The target is the DUF2262 domain-containing protein from Negativicoccus succinicivorans.

Target sequence: MNWSYVEPGFITEKVLAGRPVLLTVEPFTEAEADAAQAYADEIWNWLVANRSHIDDIAPAIVSLKNAHWLEVNEEPATVEEILPQLQNVAAVYAQKNEGILIYYDVGDMFAGNSVVIMLSPEFQFRGIQIM

Starting minibinder sequence: MRLRIIEQTIRMPKFLLDHFLRRIYGNKSAVLLDVKVERDGDDATVTVTFLVDTEDEEAYKEFLNLARSLFVVFPEDINQ

A model of the two together, with the target as the first chain:
């Protein structure tokens, strides 16, 4: 068990497709480690089972890139270019009963920022932000 | 020095609000003049007013990066 308590929650490292993913869940007291693990397992199981849901969002991410995130003389991005990058989950942050953020490491495509997918507590898509 | 006042209004899911505000208050690229938060159900709308020196090239570049990262794409923007 590799949980670390950092108030108001727990942090652990998971592995997805051979890459480390930082998973944070809150709010929990230090005494609630078992409940935190159960919640983290629920989120992780969803992510593993639903890795491809990001494919439906990829066109919107490309549109965002091409509308606001092109550098001088940079060619417009394509879905084919961004899809491999969207396999690289770097972090997941979940606030119980509020929502979930999934951070994708997309290299320099967004000036070194992550693509962040926002989900409801029921895993419904709520939005995209670059962070 | 060339100062401009730039106002942005951003809608976001309510649970992202704390993260958003930490980014705004922690920013060092522009002077924060005002922050106004309005809640509407599960969403929040934040209006932020910045004072920006457009001739400070490094700070202005960082400000533009911040400003475009505040944009949120909602499901209705995709599923129309």
């Amino acid at each position: 068990m590799n949980w670390s308590y950092v108030e108001p929650g727990f942090i652990t490292e998971k592995v997805l497709a051979g890459r480390p993913v930082l998973l944070t869940v809150e709010p929990f007291t230090e005494a609630e480690a078992d409940a935190a693990q159960a919640y983290a397992d629920e989120i992780w199981n969803w992510l593993v089972a639903n890795r491809s849901h990001i494919d439906d969002i990829a066109p919107a991410i490309v549109s965002l890139k091409n509308a606001h995130w092109l550098e001088v003389n940079e060619e417009p991005a394509t879905v084919e270019e961004i899809l491999p990058q969207l396999q690289n989950v770097a972090a997941v942050y979940a606030q119980k009963n509020e929502g979930i953020l999934i951070y994708y490491d997309v290299g320099d495509m967004f000036a070194g920022n992550s693509v962040v997918i926002m989900l409801s507590p029921e895993f419904q898509f709520r939005g995209i932000q670059i962070m | 020095m060339r100062l401009r006042i730039i106002e942005q209004t951003i809608r976001m899911p309510k649970f992202l609000l704390d993260h958003f505000l930490r980014r705004i208050y922690g920013n060092k690229s522009a002077v924060l003049l005002d922050v106004k938060v309005e809640r509407d159900g599960d969403d929040a709308t934040v209006t932020v007013t910045f004072l920006v020196d457009t001739e400070d090239e490094e700070a202005y570049k960082e400000f533009l990066n911040l400003a475009r990262s505040l944009f949120v794409v909602f499901p209705e923007d995709i599923n129309q």

All structures and binding outcomes here are predicted by computation, and none is measured.

The first mutant is H19V, in the binder's first helix. His19 has no contacts that can be trusted, because the starting design cannot be placed reliably on the target. The prediction marks H19V as probably a neutral change. Val19 makes no consistent contact with the target, which suggests that a short, branched hydrophobic side chain offers little here. The starting sequence remains the working design.

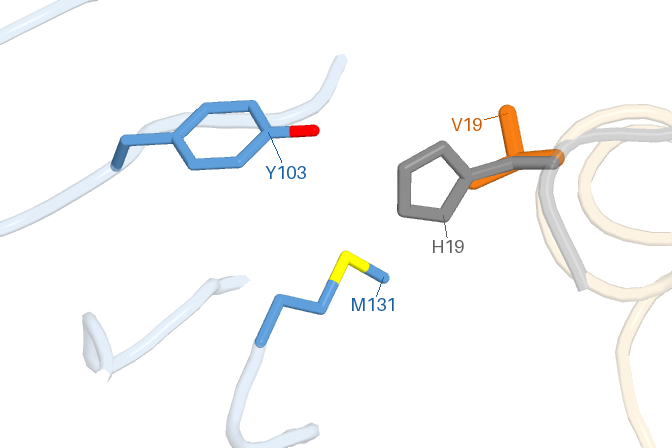
The binder's H19V change, with the old side chain in gray, the new one in orange, and target residues Tyr103 and Met131 in blue. The close-ups each come from a single predicted structure, whose polar contacts are dashed; only those that persist from model to model count as bonds in the text.

N65M replaces a small polar amide in the binder's second helix with a longer, nonpolar side chain. With the pose unsettled, Asn65 has no assignable partners. The N65M change is predicted to hurt binding. The mutant also lacks a dependable placement, so contacts cannot explain the loss. Asn65 stays.

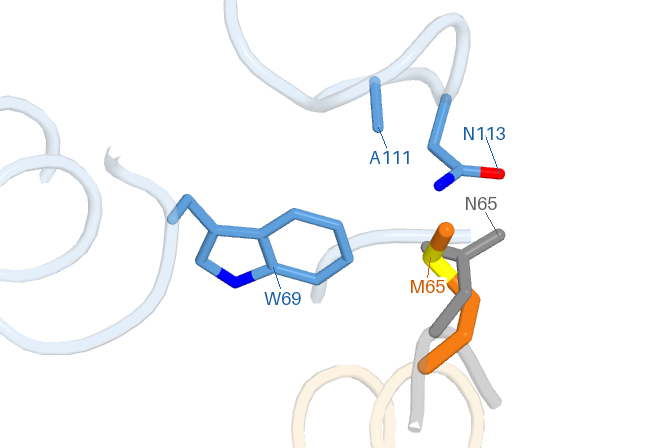
The binder's N65M change, shown with target residues Trp69, Ala111 and Asn113.

S69T, also in the binder's second helix, keeps a hydroxyl and adds a methyl group. What Ser69 touches is unknown at this stage. Taken alone, the S69T mutant may well bind as tightly as the working design, according to the prediction. Its position on the target is still uncertain, and the extra methyl brings no evident benefit. The change is not kept.

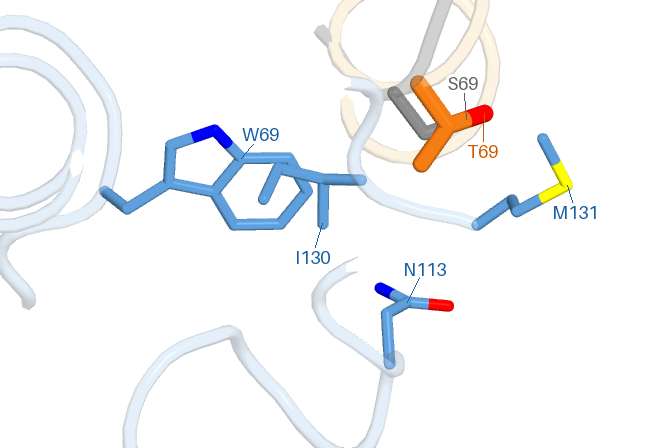
The binder's S69T change, shown with target residues Trp69, Asn113, Ile130 and Met131.

D42I exchanges an acidic side chain for a hydrophobic one in a binder loop, where Asp42 has no established contacts. For this mutant, predicted binding to the target comes out level with the working design. Ile42 only grazes the target's Arg126, probably too lightly to bury much of its nonpolar surface. The working design keeps Asp42.

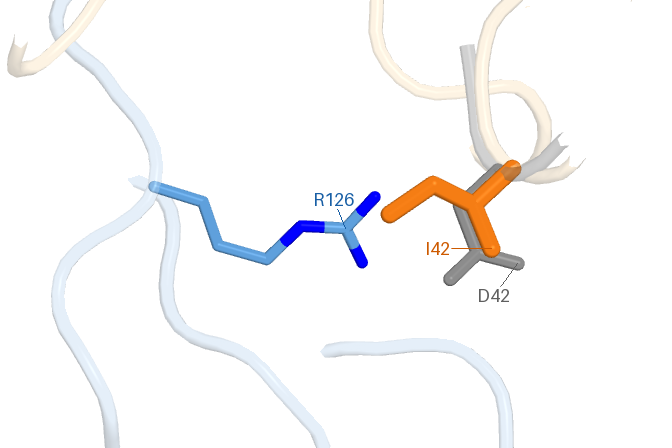
The binder's D42I change, shown with target residue Arg126.

R39Y puts an aromatic ring in place of a positive charge on the binder's second strand. No partner can be assigned to Arg39. The computed call on R39Y is that it is probably neutral. Tyr39 finds no lasting contact, so this position likely lies outside the binding surface. Arg39 is retained.

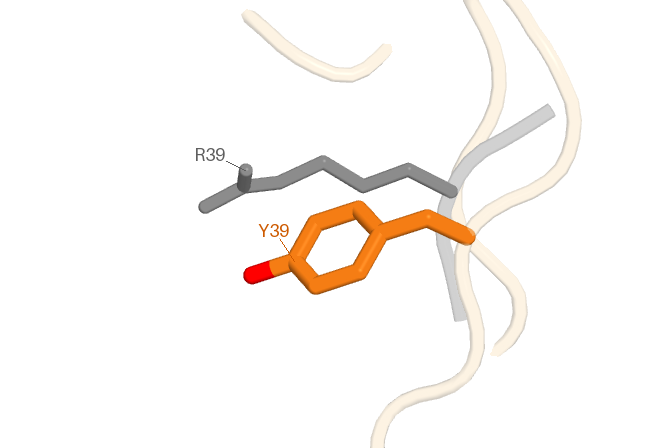
The binder's R39Y change, with no target residue near enough to be drawn.

L70Y brings a larger ring with a polar tip into the binder's second helix. The contacts of Leu70 are unresolved in the working design. The L70Y change is expected to weaken binding. Tyrosine may be too bulky for the spot, but the mutant has no trustworthy pose against which to check that idea. Leu70 stays.

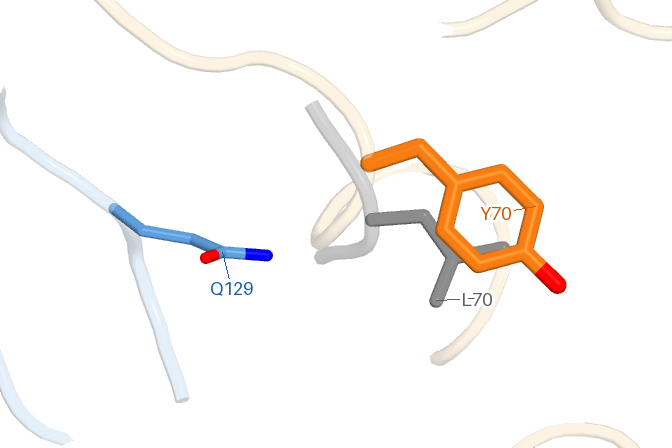
The binder's L70Y change, shown with target residue Gln129.

F74D swaps an aromatic side chain in a binder loop for a small, charged one. Phe74 likewise has no defined partners on the target. On its own, the modelled F74D mutant may well bind less tightly than the working design. Its placement remains unclear. Losing hydrophobic bulk could disturb either the loop or the interface, and there are no contacts to tell which. The change is dropped.

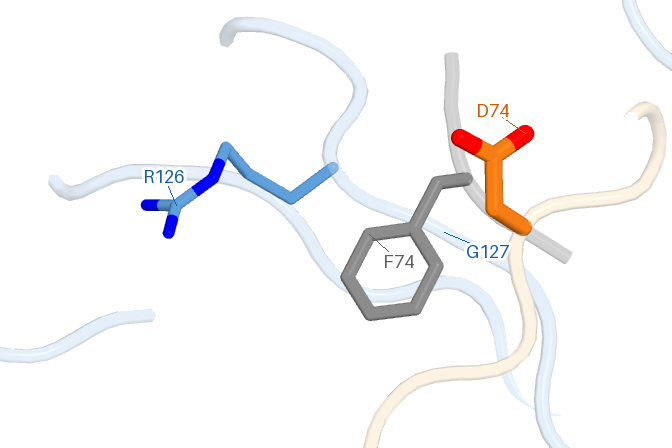
The binder's F74D change, shown with target residues Arg126 and Gly127.

H19M places a long, flexible, nonpolar side chain in the binder's first helix, where His19 has no reliable contacts. Predicted binding for this mutant shows a gain over the working design. Met19 rests against Leu101 and Met131, hydrophobic residues on the target's strands. Valine at the same position is neutral and makes no consistent contact, so hydrophobicity alone seems insufficient. Methionine probably adds the reach needed to meet this patch. H19M is carried forward.

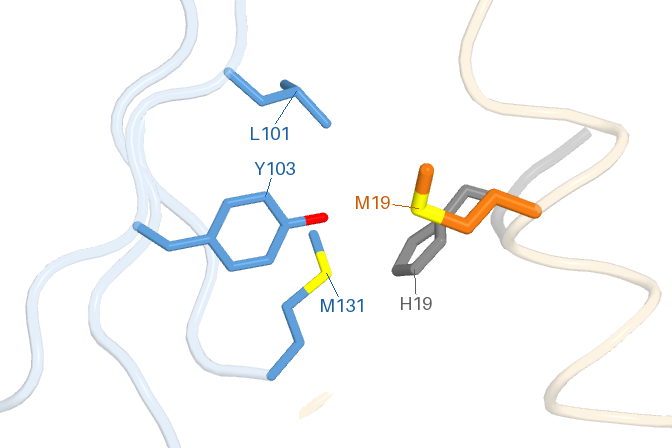
The binder's H19M change, shown with target residues Leu101, Tyr103 and Met131.

L16M lies about one turn earlier in the same helix. In the working design, Leu16 sits against the target's Leu101 and Met118. The prediction marks L16M as probably a much better binder. Met16 touches the same residues, so the identity of its partners does not explain so large a gain. One possibility is that an unbranched side chain settles onto the strand surface more closely than forked leucine can. The working design now carries L16M/H19M.

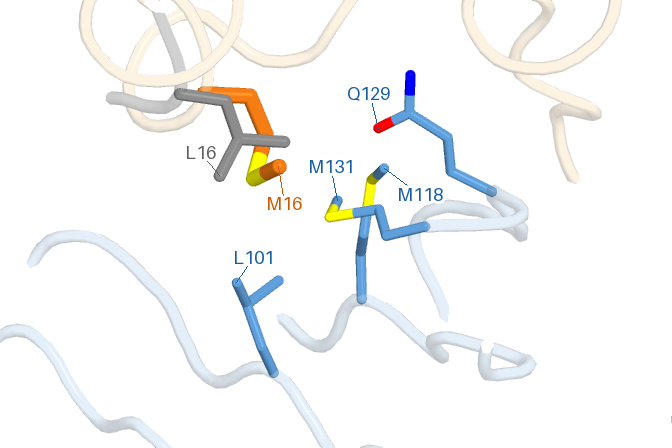
The binder's L16M change, shown with target residues Leu101, Met118, Gln129 and Met131.

F71I alters the loop just after the binder's second helix, where Phe71 makes only glancing contact with the target's Ile128 and Gln129. The F71I change is predicted to help binding greatly. Ile71 lies against His68 in a target helix, and the binder's Arg68 now leans on that histidine too. The more compact side chain plausibly lets this end of the binder's helix seat itself against the target's helix. F71I joins the working design.

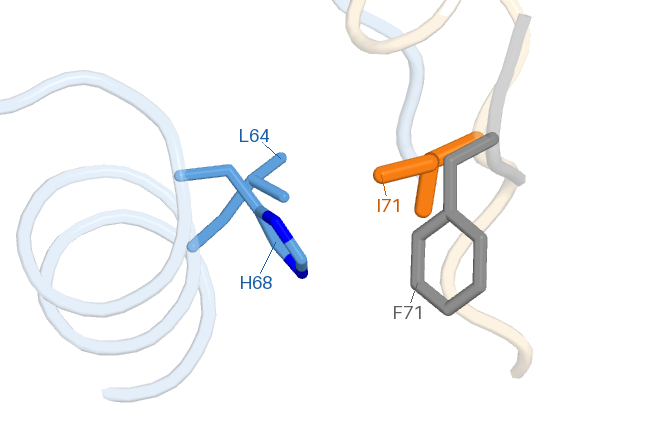
The binder's F71I change, shown with target residues Leu64 and His68.

M16L puts leucine back in the binder's first helix, this time with Ile71 present. Met16 is in contact with the target's Leu101 and Met118. Taken alone, the M16L mutant may well bind less tightly than the working design, as modelled. Leu16 keeps both partners, but a hydrogen bond from the backbone of the binder's Leu70 to the target's Gln129 disappears. The fit at position 16 may therefore influence how a separate part of the binder sits. Both directions of the swap favor methionine, and Met16 stays.

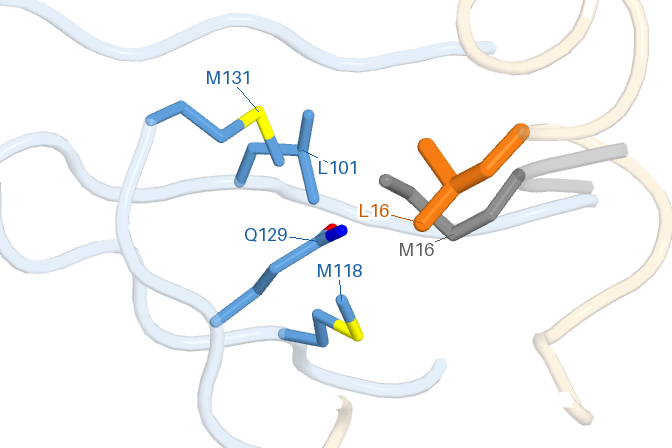
The binder's M16L change, shown with target residues Leu101, Met118, Gln129 and Met131.

V31E adds a negative charge to the binder's second strand, where Val31 has no persistent contact with the target. Computed binding for this mutant is on a par with the working design. Glu31 does not engage the target either, so the position is probably too far from the interface for its charge to matter. Val31 is retained.

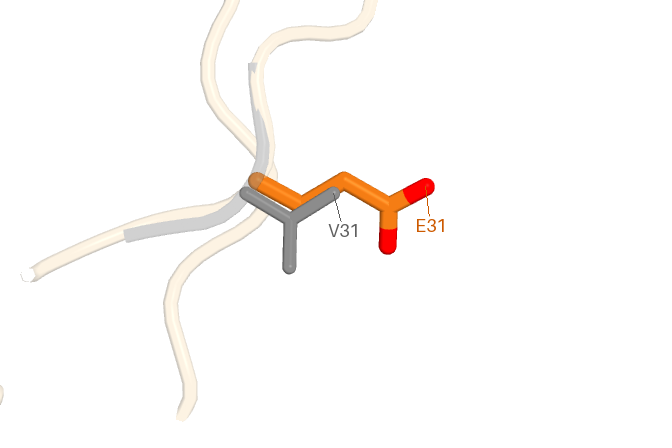
The binder's V31E change, with no target residue near enough to be drawn.

R68M replaces a charged side chain in the binder's second helix with a neutral one that is also long. Arg68 lies along the target's His68 and Trp69, donates a hydrogen bond to the backbone of that histidine, and forms a salt bridge with the target's Glu71. The computed call on R68M is that it is probably a much worse binder. Met68 still touches the target's His68 and Trp69, but the hydrogen bond and salt bridge are gone. This suggests that much of arginine's value comes from its charged guanidinium tip, which nonpolar contact cannot replace. Arg68 stays.

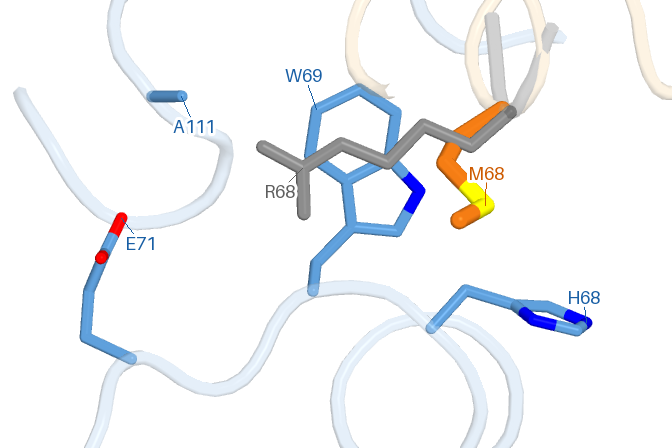
The binder's R68M change, shown with target residues His68, Trp69, Glu71 and Ala111.

P13E changes the end of the binder's first strand, where Pro13 nestles against the target's Met118 and Arg126. The P13E change is predicted to hurt binding severely. Glu13 stays against Arg126 and forms a salt bridge with it, and the binder's Phe20 picks up contact with the target's Gln129. However, neither position 13 nor the binder's Val72 now touches the target's Met118. The binder's Asp43 also loses its own salt bridge to Arg126, and its Leu70 loses the backbone hydrogen bond to Gln129. The glutamate may simply compete with Asp43 for the same arginine, while the loss of the rigid, nonpolar proline ring shifts the fit around it. Pro13 is kept.

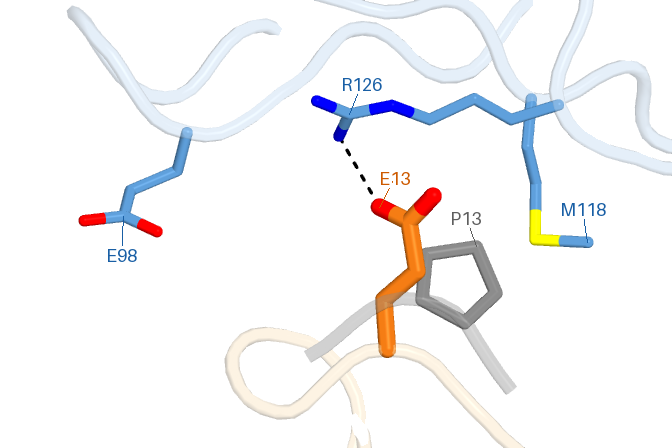
The binder's P13E change, shown with target residues Glu98, Met118 and Arg126.

F20N trades an aromatic ring for a small amide in the binder's first helix. In the working design, Phe20 makes no consistent contact with the target. By itself, the F20N mutant may well bind more tightly than the working design, according to the prediction. Asn20 forms a hydrogen bond with the target's Gln129, and the binder's Met16 extends its contacts to the target's Met131. An amide is a natural partner for glutamine, and removing the ring may also let the helix sit closer. F20N is carried forward.

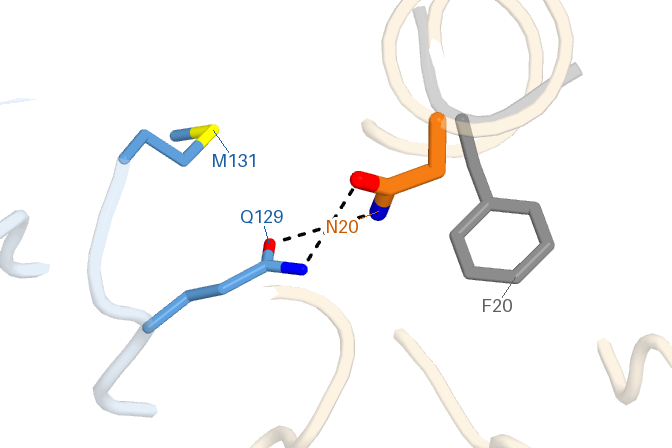
The binder's F20N change, shown with target residues Gln129 and Met131.

F15K introduces a positive charge near the start of the binder's first helix. Phe15 lies across Glu98, Gly99 and Leu101 on a target strand. Predicted binding for this mutant shows a loss relative to the working design. Lys15 forms a hydrogen bond to the backbone of the target's Leu119 but gives up the ring's contacts. Elsewhere, the binder's Pro13 parts from the target's Arg126, its Asp42 loses a backbone hydrogen bond to that arginine, and its Met19 leaves the target's Leu101. The flat ring probably suits the open surface over the glycine and steadies this part of the binder in a way that lysine does not. Phe15 stays.

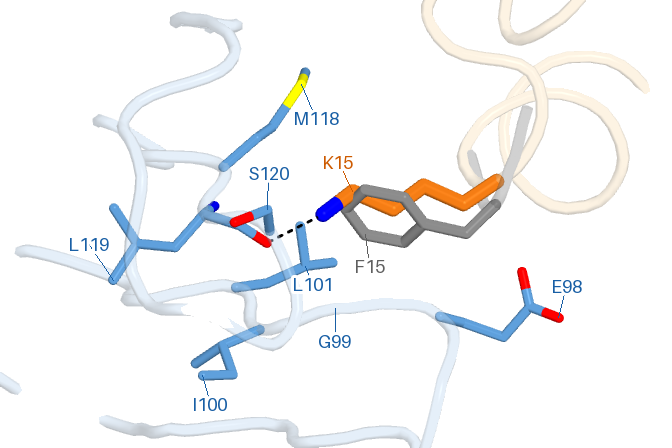
The binder's F15K change, shown with target residues including Glu98, Gly99, Leu101, Met118 and Leu119.

The best design of the series carries L16M/H19M/F20N/F71I. It is predicted to bind far better than the starting design, and its interface is modelled with confidence.

Final minibinder sequence: MRLRIIEQTIRMPKFMLDMNLRRIYGNKSAVLLDVKVERDGDDATVTVTFLVDTEDEEAYKEFLNLARSLIVVFPEDINQ

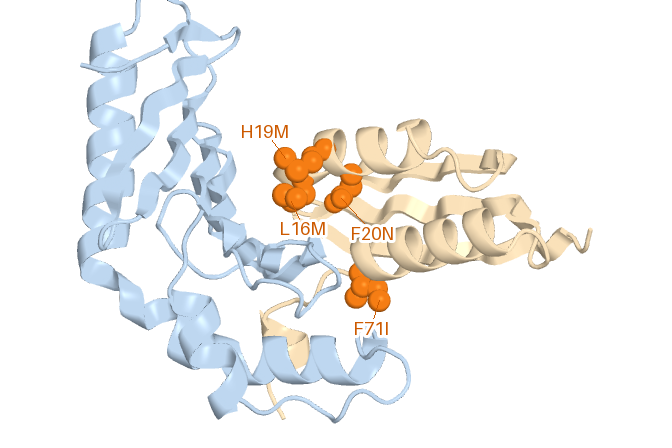
The whole final complex, with the target in pale blue, the binder in pale orange, and the side chains that differ from the start as orange spheres.

The predictions favor a binder whose first helix covers the hydrophobic patch formed by the target's Leu101, Met118 and Met131. Long, flexible side chains suit this patch, with methionine preferred to leucine at binder position 16 and to histidine or valine at position 19. Beside them, the models favor an aromatic ring at position 15 over the target's Gly99, and proline at position 13 against the target's Met118 and Arg126. At position 20, a small amide that can pair with the target's Gln129 does better than phenylalanine.

Around the target's His68, Trp69 and Glu71, the predictions favor arginine at binder position 68, which combines packing, a hydrogen bond and a salt bridge. They also favor a compact aliphatic residue at position 71. Other parts of the final modelled interface are less well tested. The backbones of the binder's Ser69 and Leu70 hydrogen-bond to the target's Gln129, and its Val73 pairs backbone to backbone with the target's Ile128. The binder's Val72, Pro75 and Ile78 add nonpolar contact along the same loop, its Arg23 rests on the target's Met131, and its Asp42 and Asp43 hold the target's Arg126.

The predictions argue against removing the charge at binder position 68, and against putting glutamate at 13 or lysine at 15, where a new polar contact comes at the cost of existing ones. Methionine at 65, tyrosine at 70 and aspartate at 74 are also disfavored, although they are tried only on the starting design with its uncertain pose. The changes at binder positions 31 and 39, away from the target, leave predicted binding about where it is.